A tryptophan on a short target helix lay at the centre of this binding site, with a phenylalanine and histidines nearby and a stretch of strand alongside. The target was a bacteriophage protein from Acinetobacter, possibly just one domain of it, and the binder was a 92-residue minibinder. All structures and effects on binding described here came from computation, not experiment.

Target sequence: MSKLVQILLTKQLTVNLGRDDQGEVKTVVLEAGIQEVEQEIAEHWFVKAHSQEITTSDASSHALQVELDTANAAIKSLTAQSTAADAKIAELEKAGKAKDKEIADLKVQLTKAQQSTAPDAKVK

Starting binder: SNASAISAYLERGGPLPYDYERPPSEEEEREARRAFRRIRRIYRRLSPRTRRAALAELRIIARVAAEEGASLEDFVFSLEETVKQYAAEERQ

Computed backbone of the complex, before any changes:
Amino acid sequence: MSKLVQILLTKQLTVNLGRDDQGEVKTVVLEAGIQEVEQEIAEHWFVKAHSQEITTSDASSHALQVELDTANAAIKSLTAQSTAADAKIAELEKAGKAKDKEIADLKVQLTKAQQSTAPDAKVK
Amino acid sequence: SNASAISAYLERGGPLPYDYERPPSEEEEREARRAFRRIRRIYRRLSPRTRRAALAELRIIARVAAEEGASLEDFVFSLEETVKQYAAEERQ
């Protein structure tokens, strides 16, 4: 069962992982800086040759950046939800006003129909 | 040592700078020899300043590869990628 290990690379590396089922060389490109890689990659001699010890400050800065990115994504998502909700509310208010007008129009029609069937009071 | 051997090979040519636990097959040796020729060709085209930086890193790689028991294929691949990086940076 593989697990992720944090490493700090001094530069970009292209690491030879051996050959695949087709006989082709498998590679992975690792970027400079702090990253999490599978334990097998972290233990590769070429990776170790270019790895530096991660200081508490480096780890703290990385963790804070991840938290910030996560928070920004959440803010963006919530903002989009809020905007969509506002639009839906506006749509429903418009529909409600249209219904109110329709009710009013029907009441006028009903009144007119009732007047046309009213008994003639002049006879009589 | 592999570090001393790689310096000699890159500057003067000669025996391949690799010490392995078992002799390579004829195919493995041919492939490694071709790779080392490519590596030397790239190295020799670098400016003197870049060659010093590249050699310093290649010597470290050779030492670590020997200490960790890297396969011949992995060793030459890693050396070639390294020297190519120096060549690419020099062209910028």

The binder's third and fourth helices closed around that tryptophan, Trp45. The third also reached the target's Lys11, Lys48, Ala49 and His50, while the fourth ran across Thr14, Asn16 and Thr27 on the strands. Each trial edited the current lead, the best binder so far, which at first was the starting design.

## Trial 1: position 74

After the edit of aspartate 74 to glutamate, the predicted affinity for the target was lower. From the fourth helix, Asp74 had packed against the target's Asn16 and Trp45 and hydrogen-bonded to His44 and Trp45. Glutamate kept only the bond to Trp45. The charge was identical, so the extra methylene probably carried the carboxylate past its best position. The edit was dropped.

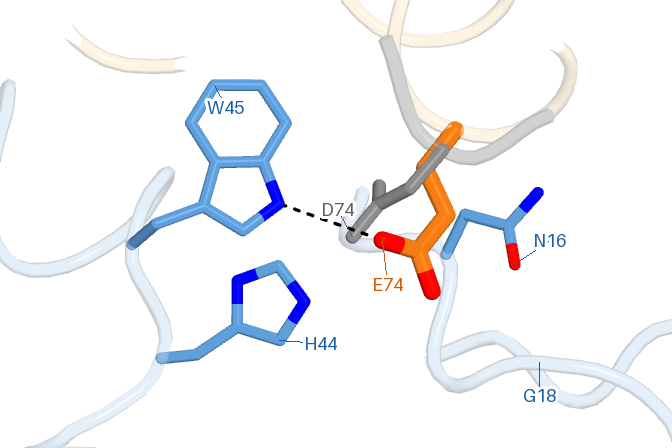
Aspartate 74 to glutamate near the target's Asn16, His44 and Trp45, with the old side chain in gray, the new one in orange and target residues in blue. Dashes in these pictures mark polar contacts in a single prediction; the discussion ignores those that don't recur across predictions.

## Trial 2: positions 21 and 73

Changing glutamate 21 to serine and glutamate 73 to aspartate gave what was likely a better binder than the current lead. Position 21, in a loop, had no lasting contact with the target in either form. On the fourth helix, Asp73 preserved the salt bridge to the target's Arg19, and the binder's Phe77 gained contact with Val25. A shorter acid may have drawn this helix closer to the strands, but neither edit was tested alone. Both were carried forward.

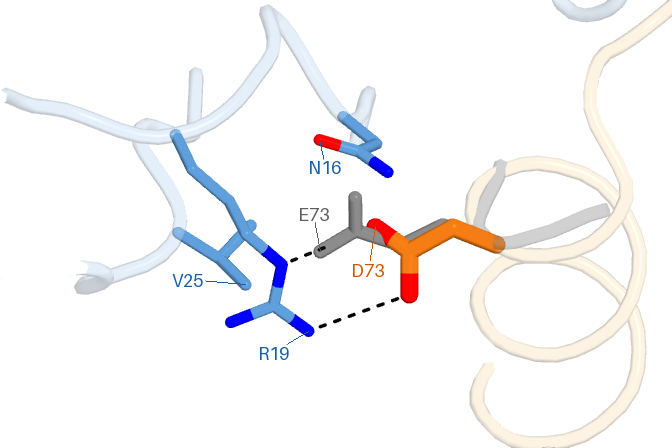
Glutamate 73 to aspartate, with the target's Asn16, Arg19 and Val25.

## Trial 3: position 60

The interface after the edit of isoleucine 60 to methionine was plausibly more stable in the model. Ile60, on the third helix, had made no consistent contact, whereas methionine lay against the target's Ala49 and His50. Its longer, flexible side chain apparently spanned a gap that isoleucine could not. Met60 joined the current lead.

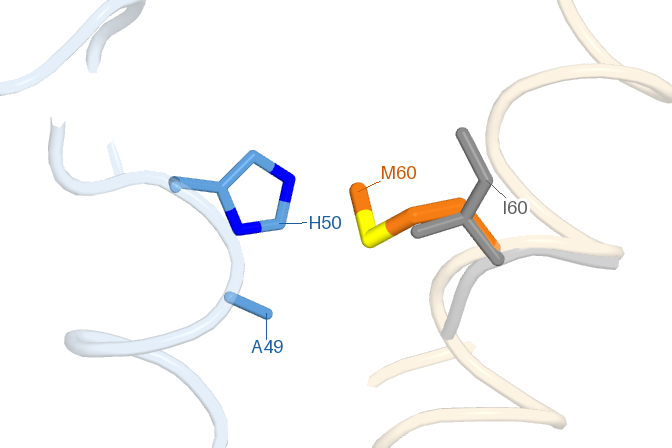
Isoleucine 60 to methionine, with the target's Ala49 and His50.

## Trial 4: positions 75 and 85

For phenylalanine 75 to tyrosine together with glutamine 85 to asparagine, the prediction was that binding went sharply down. The binder could no longer be placed on the target with confidence, so its new contacts were unknown. Both positions lay on the fourth helix, where Phe75 had only grazed the target's Trp45 and Gln85 had hydrogen-bonded to Lys11 and the backbone of Gln12. Asparagine may have fallen short of those partners, or the tyrosine hydroxyl may have disturbed the binder's packing. Neither edit was kept.

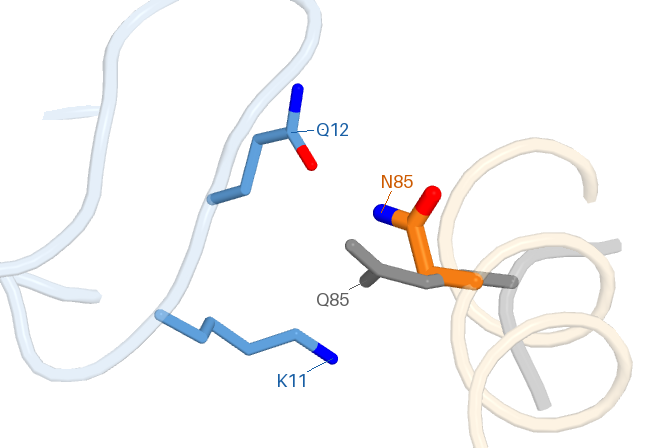
Glutamine 85 to asparagine, with the target's Lys11 and Gln12.

## Trial 5: positions 57 and 82

Once glutamate 57 to aspartate and threonine 82 to methionine were introduced, the design became a weaker binder in the model. On the third helix, Asp57 retained the salt bridge to the target's Lys11 and the hydrogen bond to His50, but no longer packed against Lys11. On the fourth, Thr82 had just brushed Lys11 and Phe46, while Met82 pressed against both and against His50.

Hydrogen bonds shifted too. The binder's Asp74 traded the target's His44 for Asn16, and the binder's Tyr86 replaced Gln85 as a partner of Lys11. This suggested a disturbed fit, though the cause could not be assigned to either edit. Both were discarded.

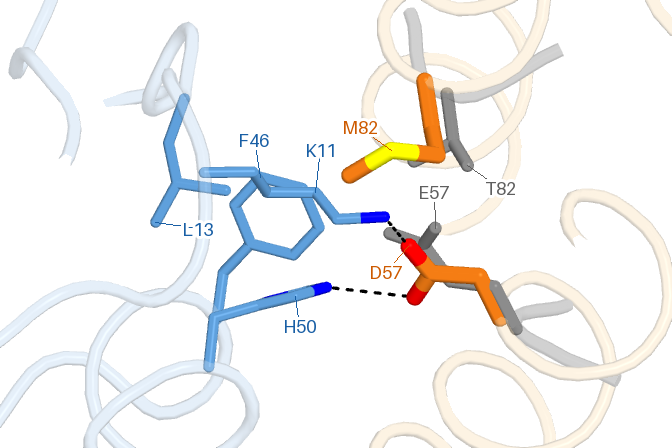
Glutamate 57 to aspartate and threonine 82 to methionine, with the target's Lys11, Phe46 and His50.

## Trial 6: position 60

With methionine 60 changed to valine, the computed affinity was lower. The contacts with the target's Ala49 and His50 disappeared. Valine, like the original isoleucine, branches close to the backbone and seemed to lack the necessary reach. Met60 stayed.

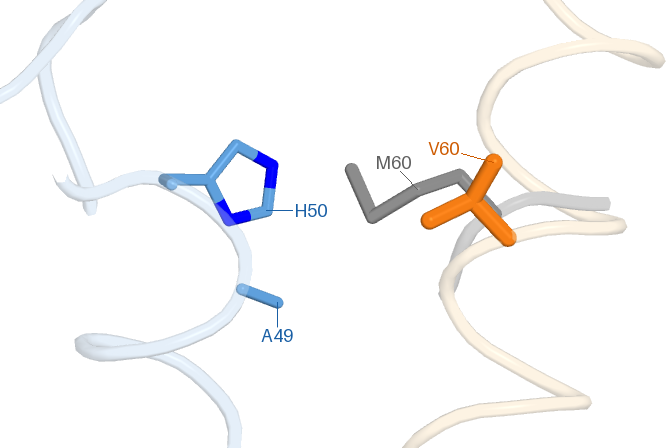
Methionine 60 to valine, with the target's Ala49 and His50.

## Trial 7: position 65

The edit of alanine 65 to valine yielded a likely poorer binder than the current lead. Both side chains touched the target's Trp45 from the third helix, but with valine the binder's Ile61 lost contact with His50. Where a methyl group already meets an aromatic ring, added bulk can push a helix away, and that may have happened here. Alanine was retained.

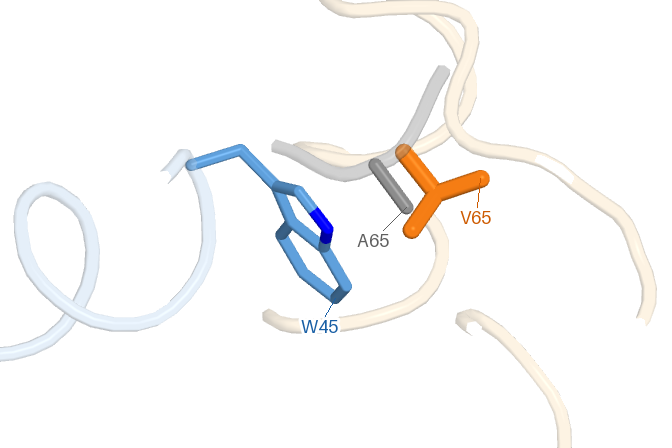
Alanine 65 to valine, beside the target's Trp45.

## Trial 8: positions 57 and 81

After glutamate 57 to glutamine and glutamate 81 to tyrosine, the modelled interface was plausibly much less stable. No reliable arrangement of the complex emerged. Glutamine removed the charge that had paired with the target's Lys11, and tyrosine put a large ring on the fourth helix where Glu81 had rested against the target's Thr14. Either could have contributed, and both were set aside.

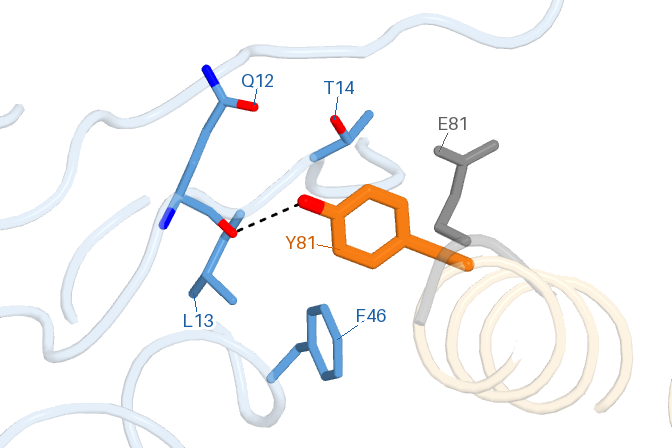
Glutamate 81 to tyrosine, with the target's Gln12, Leu13, Thr14 and Phe46.

## Trial 9: positions 65 and 81

The call for alanine 65 to asparagine with glutamate 81 to glutamine was that predicted binding went down. Asn65 still touched the target's Trp45 and Gln81 still touched Thr14, so the contacts did not explain the decline. Crowding at position 65 would fit the valine result, but the lost charge at 81 could also have mattered. The current lead was unchanged.

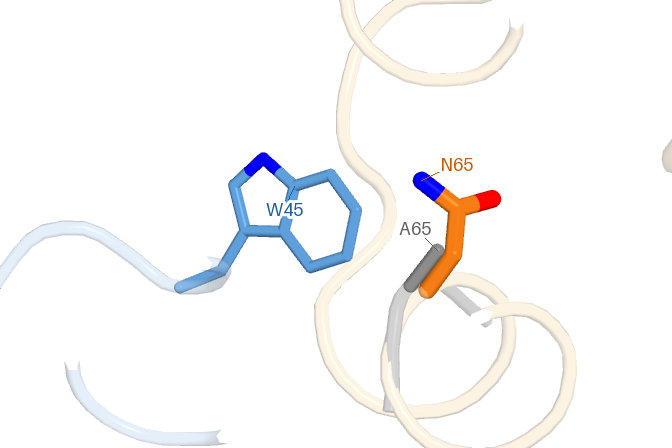
Alanine 65 to asparagine, beside the target's Trp45.

## Trial 10: position 65

Once alanine 65 to methionine was introduced, the design was predicted to be a much weaker binder. Methionine packed against the target's Trp45 as alanine had, and no lost contact accounted for the drop. With branched, polar and flexible replacements all faring worse, the simplest inference was that there was little room beside the ring. Ala65 remained.

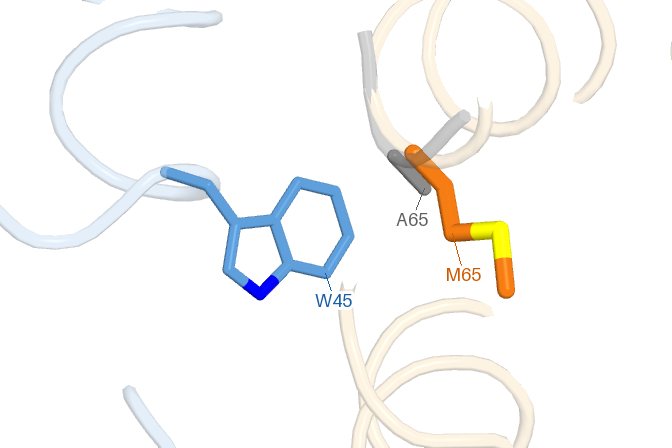
Alanine 65 to methionine, beside the target's Trp45.

## Trial 11: position 57

After the edit of glutamate 57 to tyrosine, the expected affinity was far lower. Tyrosine lay against the target's Lys11 and His50 and hydrogen-bonded to His50, but could not form the salt bridge to Lys11. The binder's Met60 and Ile61 also lost touch with His50. The ring seemed to displace its neighbours while giving up a useful charge, and the edit was rejected.

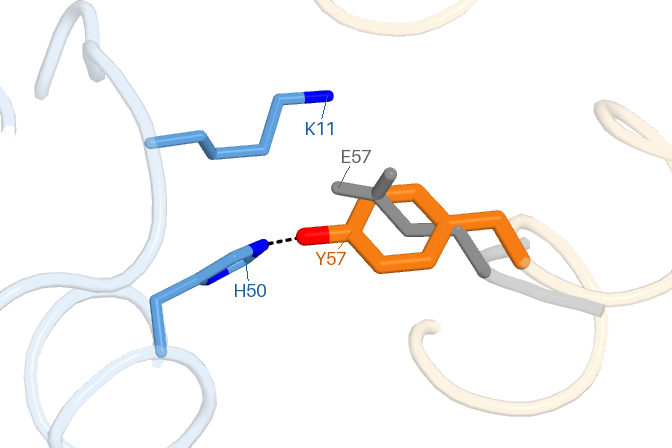
Glutamate 57 to tyrosine, with the target's Lys11 and His50.

## Trial 12: position 60

Changing methionine 60 to phenylalanine produced a design that was likely a poorer binder than the current lead. Phenylalanine reached the target's Ala49 but not His50, and the binder's Ile61 lost His50 as well. Reach alone was apparently not enough, and a rigid ring probably settled less easily here than a flexible chain. Methionine was kept.

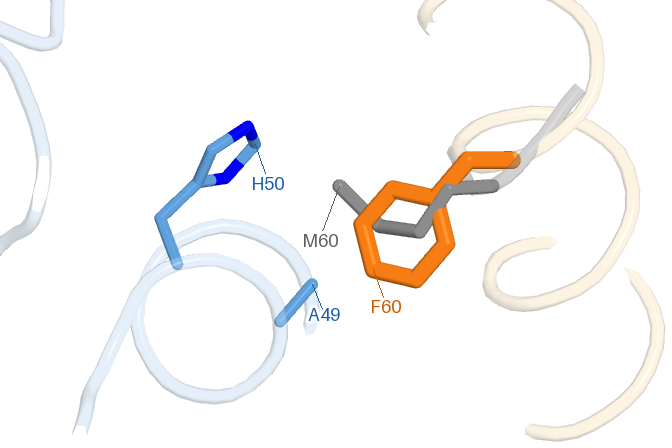
Methionine 60 to phenylalanine, with the target's Ala49 and His50.

## Trial 13: position 61

The interface after the edit of isoleucine 61 to glutamate was plausibly more stable, as computed. Ile61 had packed against the target's Trp45, Phe46 and His50 from the third helix. Glutamate maintained that packing and added a hydrogen bond to His50. Its methylenes could presumably cover the aromatic surface while its carboxylate met the histidine.

The neighbouring binder residues adjusted. Glu57 exchanged its hydrogen bond to His50 for packing, and stopped packing against Lys11 while keeping that salt bridge. Gln85 now packed against Lys11, and Met60 let go of His50. Glu61 was carried forward.

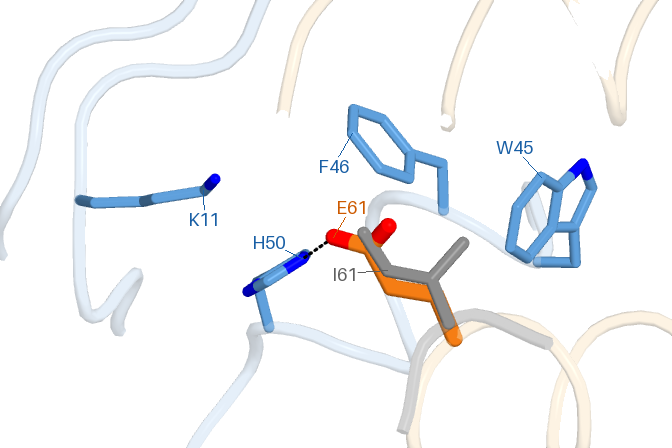
Isoleucine 61 to glutamate, with the target's Lys11, Trp45, Phe46 and His50.

## Trial 14: position 82

For threonine 82 to isoleucine, the prediction was that binding went steeply down. The model found no trustworthy placement for the binder, leaving no new contacts to inspect. Although Thr82 had scarcely met the target's Lys11 and Phe46, its small size or its hydroxyl may have mattered to the fit. The edit was dropped.

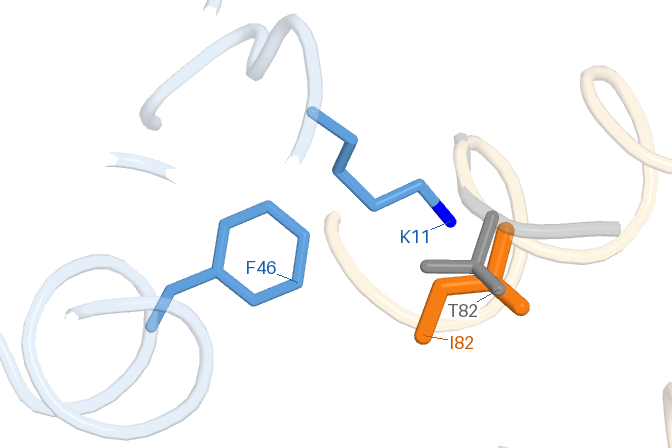
Threonine 82 to isoleucine, with the target's Lys11 and Phe46.

## Trial 15: position 82

Once threonine 82 to tyrosine was introduced, the design became a far weaker binder in the model. Tyrosine packed against the target's Lys11, Phe46 and His50. However, the binder's Glu57 lost both its salt bridge to Lys11 and its contact with His50, and Phe77 left the target's Thr14. As with methionine here, new contacts came at the expense of existing ones, which suggested crowding. Thr82 stayed.

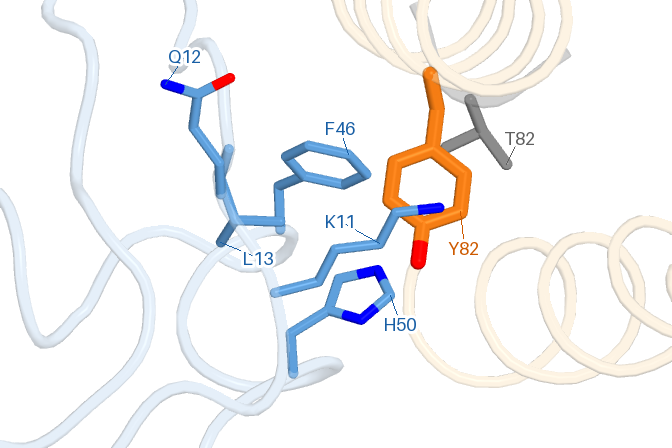
Threonine 82 to tyrosine, with the target's Lys11, Phe46 and His50.

## Trial 16: position 57

After the edit of glutamate 57 to glutamine, this time on its own, the predicted affinity was lower. Gln57 still lay against the target's His50, but the salt bridge to Lys11 was gone. Because the two side chains are nearly the same shape, the comparison pointed to the value of the negative charge. Glu57 was retained.

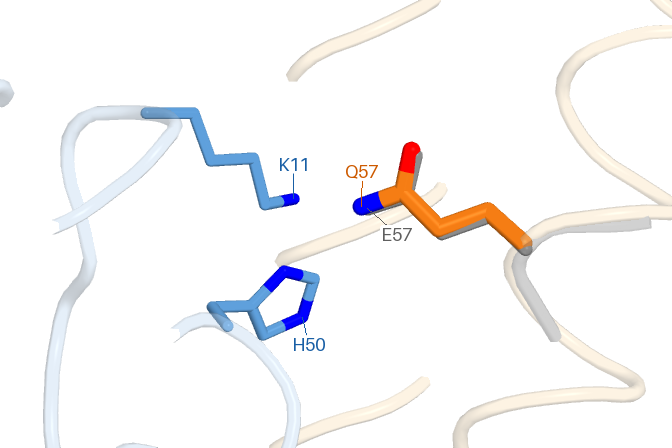
Glutamate 57 to glutamine, with the target's Lys11 and His50.

## Trial 17: position 68

The edit of glutamate 68 to arginine gave a binder likely on par with the current lead. On the third helix, Glu68 had packed against the target's Trp45 and formed a salt bridge with Lys48. Arginine lost the bridge but packed against both residues. Either this charge pair contributed little or the new packing made up for it. The edit was not adopted.

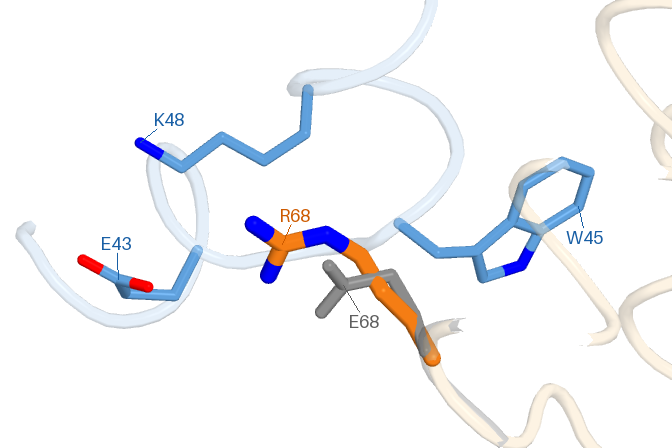
Glutamate 68 to arginine, with the target's Glu43, Trp45 and Lys48.

## The resulting design

The best design overall came from trial 13. It carried glutamate 21 to serine, isoleucine 60 to methionine, isoleucine 61 to glutamate and glutamate 73 to aspartate. It was predicted to bind far better than the starting design, with a confidently modelled interface.

Final binder: SNASAISAYLERGGPLPYDYSRPPSEEEEREARRAFRRIRRIYRRLSPRTRRAALAELRMEARVAAEEGASLDDFVFSLEETVKQYAAEERQ

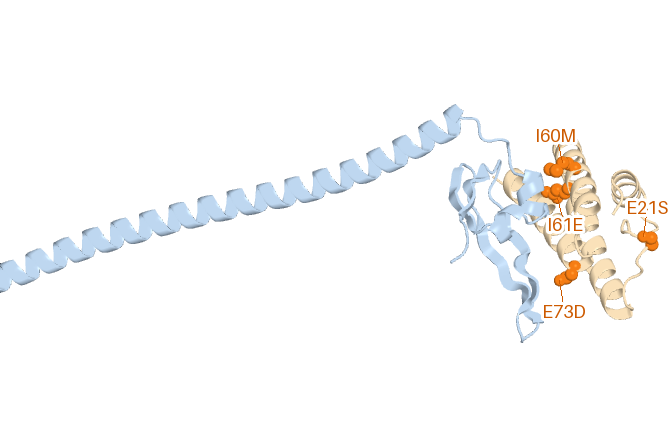
The whole final complex, with the target in pale blue, the binder in pale orange and the side chains that differ from the start as orange spheres.

## What the target wanted

The predictions favored a close fit around the target's Trp45, supplied by binder positions 61, 64, 65, 68, 70, 74 and 78. Position 65 did best as alanine, and 74 as the short, hydrogen-bonding aspartate. Position 68 accepted a long side chain of either charge. Val64, Ala70 and Ser78 were never varied.

Around the target's Lys11, Ala49 and His50, the predictions favored glutamate at binder position 57 for the salt bridge, flexible methionine at 60 for reach, and glutamate at 61 for packing combined with a hydrogen bond. Along the strands and adjoining loops, the best design used Asp73 against the target's Arg19, Phe77 across the strand surface, Glu81 against Thr14, and Gln85 against Lys11 and Gln12, although none of these was tested in isolation.

The changes to avoid were extra bulk at binder positions 65 and 82, a longer acid at 74, loss of the charge at 57, and a short branched chain or rigid ring at 60. In these models, added contact tended to help when it left the surrounding fit largely intact.